Changes to a minibinder against a Flavobacteriaceae ferredoxin subunit

The target is the ferredoxin subunit of a nitrite reductase or ring-hydroxylating dioxygenase from Flavobacteriaceae, or possibly one domain of it.

Target sequence: MKKIFSLLTIVLFISCAKSDIDRNPYLSEASFSKSLNLNLPLYYNLTVPGNAVYIGDDDAGIKGIIVINRGFNNFLAWEASCPNHAPSDCSTMQVTGGVYCTCNCEGYEYNLYTGNVVSESDEDGGANYTLLYYQTYFSGNTLTISN

Starting binder sequence: SRAARRRRLYMQLGRWIQRRKQGRPVTPEQKQEVARILEEARQLAEADGDLEPEVLEVFDQAEEVIQ

All structures and binding outcomes here are computed predictions, not observations.

Trial 1. The Arg7→Met + Gly14→Ser variant is predicted to bind less avidly than the incumbent, here the starting design. In the binder's first helix, Arg7 rests against target Tyr44, while Gly14 only grazes target Asn45. Methionine removes a charge and serine adds a side chain where room may be limited, but the variant cannot be placed reliably on the target, so the cause stays open.

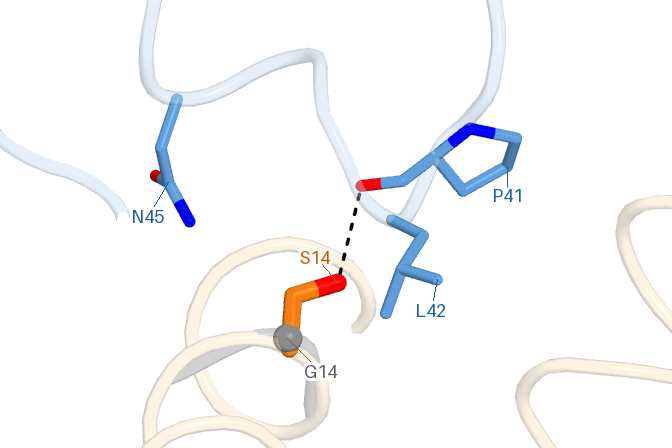
Binder Gly14→Ser near target Pro41, Leu42 and Asn45, with the old residue in gray, the new in orange and the target's residues in blue. Here and below, any dashes link polar atoms that lie close in one sampled model; the discussion ignores those that don't recur across predictions.

Trial 2. If Arg15→Glu + Val55→Ile is tested, it should come out far behind the incumbent. Binder Arg15 hydrogen-bonds to target Asn45, and Val55, in the third helix, brushes target Pro41. The variant yields no trustworthy complex. Glutamate reverses the charge and cannot donate arginine's hydrogen bond, although the larger isoleucine could also contribute.

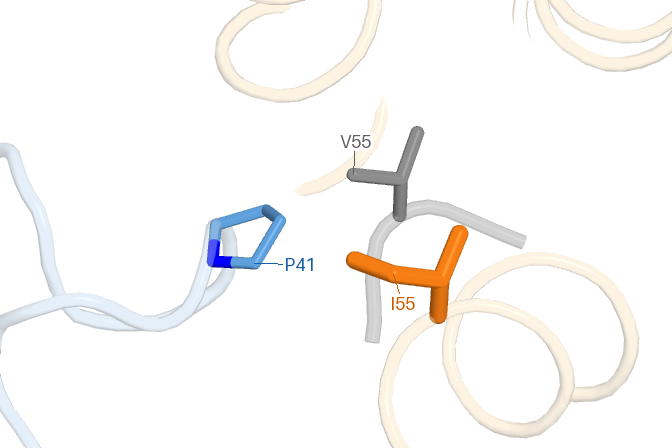
Binder Val55→Ile beside target Pro41.

Trial 3. The thing to know about Arg24→Met is that it is predicted to strengthen the interaction. This binder loop position lies against target Gln94 before and after, and binder Gln18 gains packing against target Tyr54. An uncharged, flexible chain may settle against Gln94 more easily than arginine does. Met24 is carried forward.

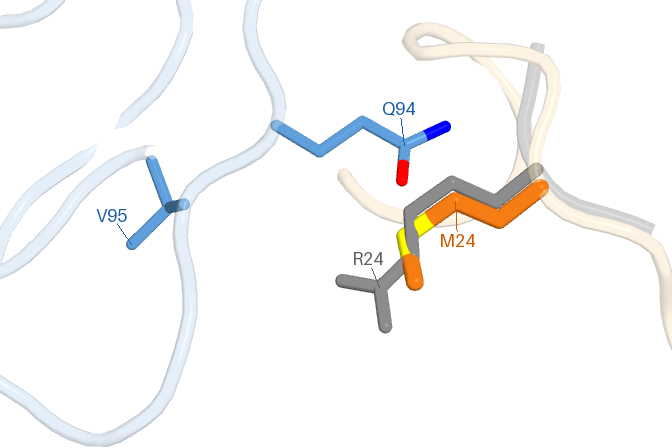
Binder Arg24→Met with target Gln94 and Val95.

Trial 4. The Gln18→His + Gln22→Ile variant is expected to bind far less avidly than the incumbent. In the binder's first helix, Gln18 meets target Val53 and Tyr54 and hydrogen-bonds to the Tyr54 backbone. Binder Gln22 meets target Tyr54 and Gln94 and hydrogen-bonds to the Met93 backbone. A ring and a branched hydrocarbon may fit poorly in place of these amides, but there is no dependable bound model to check.

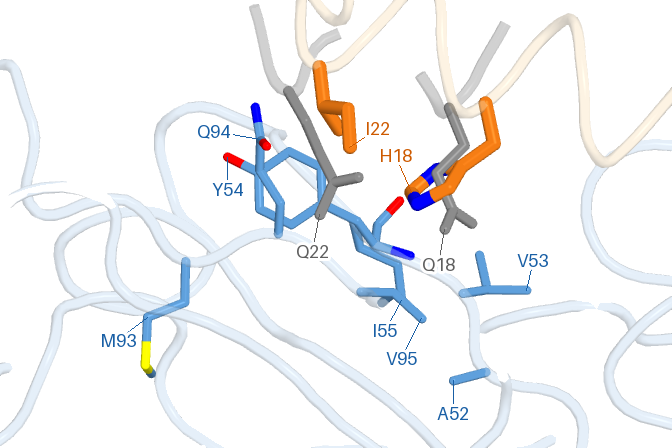
Binder Gln18→His + Gln22→Ile near target Val53, Tyr54, Met93 and Gln94.

Trial 5. If tested, Met11→Lys + Gln22→Asn should fall far behind the incumbent. Binder Met11, in the first helix, lies against target Tyr44 and Asn45, with a backbone hydrogen bond to the latter. Lysine may bring a charge into a site that prefers a nonpolar chain, and asparagine shortens the reach of position 22. Both are inferences, since the variant's placement is uncertain.

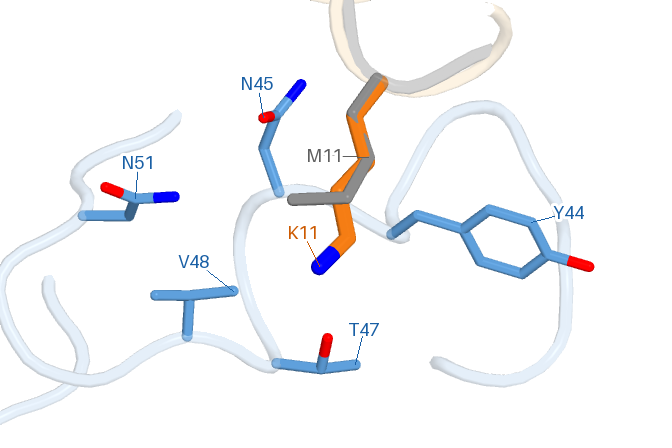
Binder Met11→Lys, overlaid on the earlier design's pose, near target Tyr44, Asn45 and Val48.

Trial 6. Ile17→Val is predicted to weaken the interaction greatly. Ile17, in the binder's first helix, makes a hydrophobic contact with target Leu42, and with valine no convincing bound arrangement emerges. Valine is only one carbon smaller, which suggests that the contact needs isoleucine's full reach.

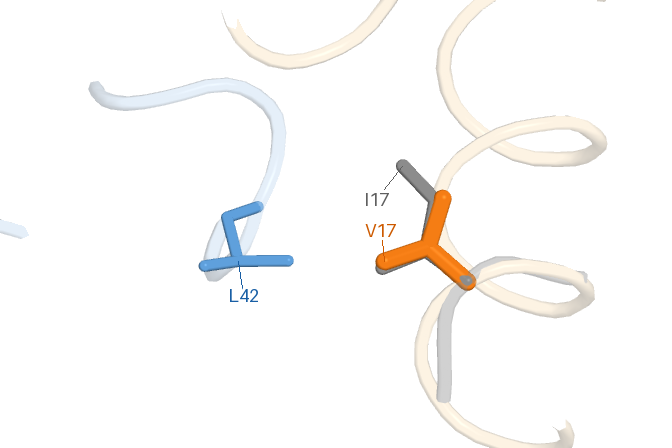
Binder Ile17→Val facing target Leu42.

Trial 7. The Arg7→Phe + Gln22→Arg variant is expected to bind far less avidly than the incumbent. In the incumbent, Arg7 both leans on target Tyr44 and hydrogen-bonds to Thr47, a bond phenylalanine's side chain cannot make. Arginine at binder position 22 would bring length and charge toward target Tyr54 and Gln94. The new complex is unresolved, and neither change can be singled out.

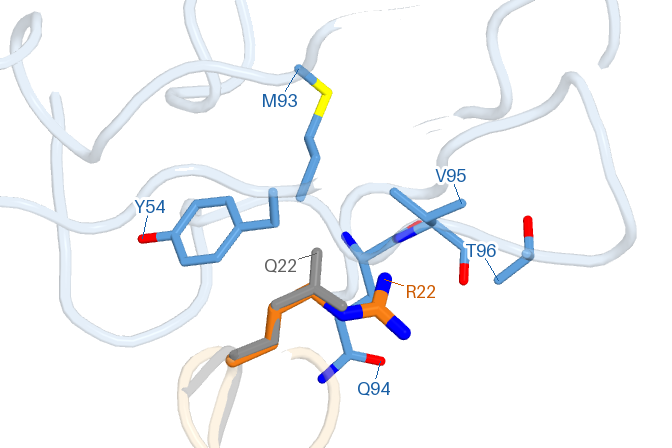
Binder Gln22→Arg, overlaid on the earlier design's pose, near target Tyr54, Met93 and Gln94.

Trial 8. If Lys21→Leu + Glu54→Lys is tested, it should trail the incumbent by a wide margin. Binder Lys21, in the first helix, lies along target Tyr54, and binder Glu54, in the third, touches target Leu40. Charged residues can pack through their carbon chains, so altered shape may matter as much as altered charge. The variant's own contacts cannot be assigned with confidence.

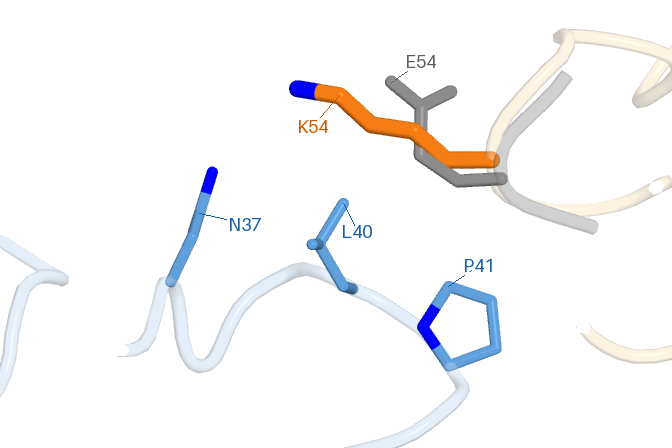
Binder Glu54→Lys near target Asn37, Leu40 and Pro41.

Trial 9. The thing to know about Val58→Phe + Ile66→Val is that it is predicted to strengthen the interaction greatly. Both positions are in the binder's third helix. Phe58 contacts target Pro41 and Leu42, as valine does, and its broad ring probably covers this nonpolar patch more fully. Position 66 makes no lasting target contact either way, so Phe58 is the likelier cause, though it is not tried alone. Both changes are carried forward.

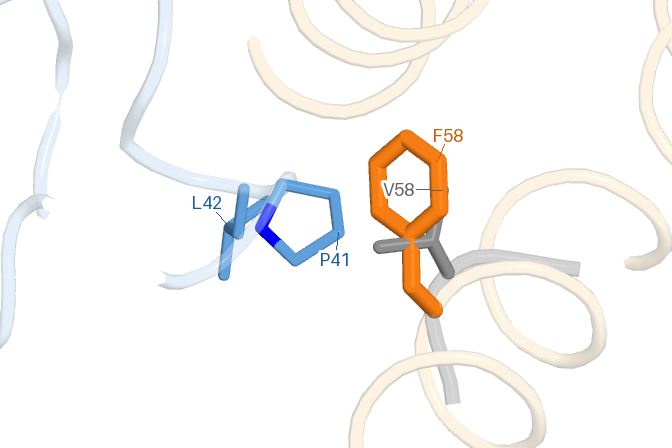
Binder Val58→Phe against target Pro41 and Leu42.

Trial 10. The Arg15→Asn + Phe58→Met variant is predicted to bind far less avidly than the incumbent. Asparagine may be too short to keep Arg15's hydrogen bond to target Asn45, and methionine gives up the flat ring over target Pro41 and Leu42. No reliable binding mode appears, and either loss could be responsible.

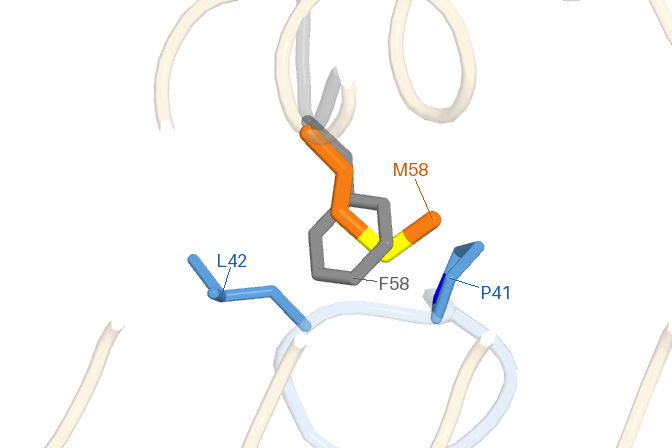
Binder Phe58→Met with target Pro41 and Leu42.

Trial 11. In a test, Gly14→Asn + Gln22→Met should finish far behind the incumbent. Where glycine hardly reaches the target, binder Asn14 touches target Leu42 and Asn45 and hydrogen-bonds to the backbone of Pro41 and Leu42. Binder Met22 keeps target Tyr54 and Gln94 and adds Val95. However, the hydrogen bonds from binder Arg7 to target Thr47 and from binder Arg15 to target Asn45 disappear. The new contacts may come at the cost of how the first helix sits.

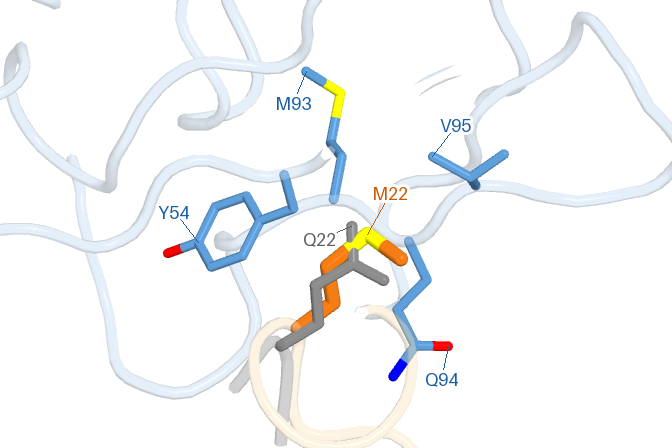
Binder Gln22→Met among target Tyr54, Met93, Gln94 and Val95.

Trial 12. Gln22→Tyr weakens the modelled interaction. Tyrosine retains glutamine's contacts with target Tyr54 and Gln94, and binder Val55 settles onto target Pro41, but binder Lys21 loses its packing against Tyr54. The bulky ring may displace that neighbouring lysine.

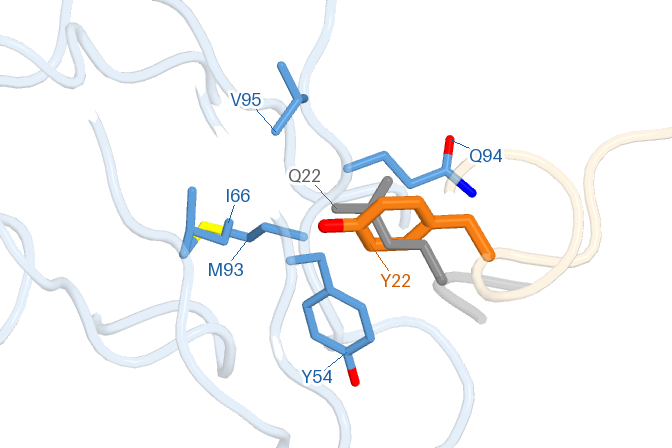
Binder Gln22→Tyr near target Tyr54, Met93, Gln94 and Val95.

Trial 13. The Gln18→Asn + Gln22→Thr variant is expected to bind more avidly than the incumbent. In this incumbent, Gln18 packs only against target Val53, whereas Asn18 also meets Tyr54. Binder Thr22 keeps target Tyr54 and Gln94 and adds a backbone hydrogen bond with Gln94, while binder Val55 gains contact with target Pro41. These compact polar side chains may together let the helix sit closer, though their separate shares are unknown. Both are carried forward.

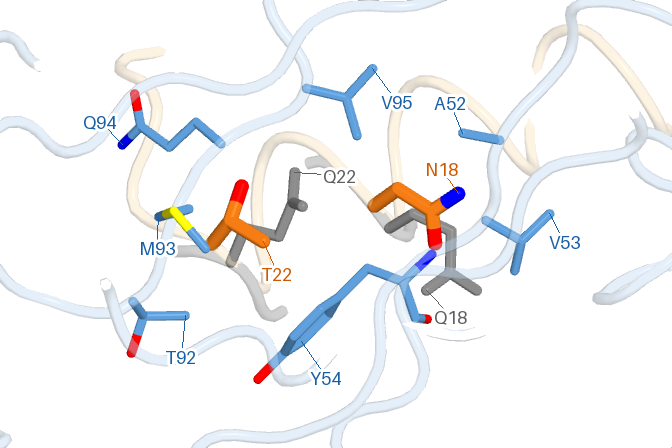
Binder Gln18→Asn + Gln22→Thr with target Val53, Tyr54, Met93 and Gln94.

Trial 14. If Lys21→Arg + Val66→Ile is tested, it should come out behind the incumbent. Binder Arg21 stays against target Tyr54 and adds a salt bridge with target Asp57, while binder position 66 still has no persistent partner on the target. These contacts do not explain the loss.

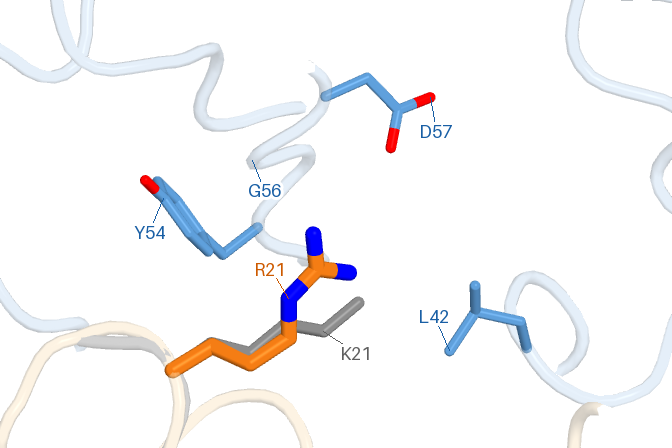
Binder Lys21→Arg near target Leu42, Tyr54, Gly56 and Asp57.

Trial 15. The thing to know about Ala4→Glu + Arg19→Lys is that it is expected to leave the interaction about the same. Neither first-helix position engages the target consistently, before or after, which probably accounts for the tolerance. The incumbent stays.

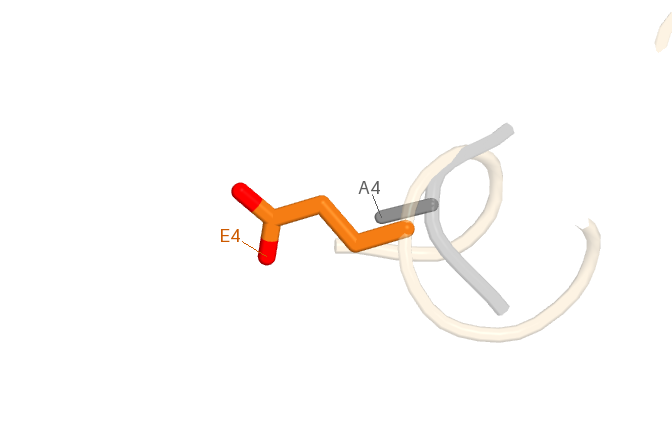
Binder Ala4→Glu, with no target residue near enough to draw.

Trial 16. The Lys21→Arg variant is predicted to bind less avidly than the incumbent. Arginine again takes lysine's place against target Tyr54, this time without the salt bridge. The change is therefore unfavorable even with binder Val66 retained. Lysine's slimmer end may fit better, but the contacts give no clear reason.

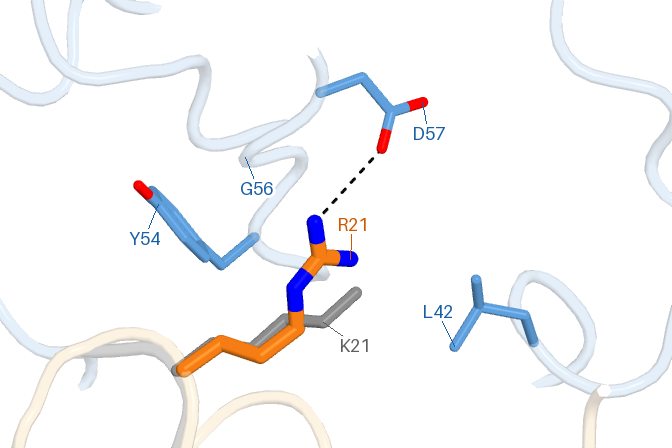
Binder Lys21→Arg beside target Leu42, Tyr54, Gly56 and Asp57.

The best design overall is that of trial 13, carrying Gln18→Asn + Gln22→Thr + Arg24→Met + Val58→Phe + Ile66→Val. Its interface is modelled with confidence, and it is predicted to bind far better than the start.

Final binder sequence: SRAARRRRLYMQLGRWINRRKTGMPVTPEQKQEVARILEEARQLAEADGDLEPEVLEFFDQAEEVVQ

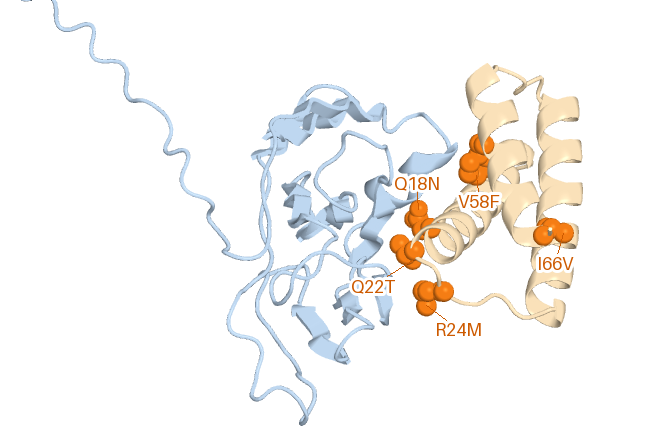
The whole final complex, with the target pale blue, the binder pale orange and side chains that differ from the start as orange spheres.

The predictions favor generous hydrophobic cover of target Pro41 and Leu42, with isoleucine at binder position 17 and probably an aromatic ring at 58, supported by binder Tyr10 and Val55. Around target Val53, Tyr54 and Gln94, they favor the binder's compact polar pair Asn18 and Thr22, lysine at 21 and uncharged methionine at 24. They also support keeping binder Arg7 and Arg15 as hydrogen-bond partners for target Thr47 and Asn45, nonpolar Met11 against target Tyr44 and Val48, Glu54 against target Leu40, and glycine at 14, although that evidence comes only from paired changes.

In the binder, the predictions disfavor valine at 17, arginine at 21 and tyrosine at 22, and they suggest avoiding new contacts that come at the expense of the first helix's existing hydrogen bonds.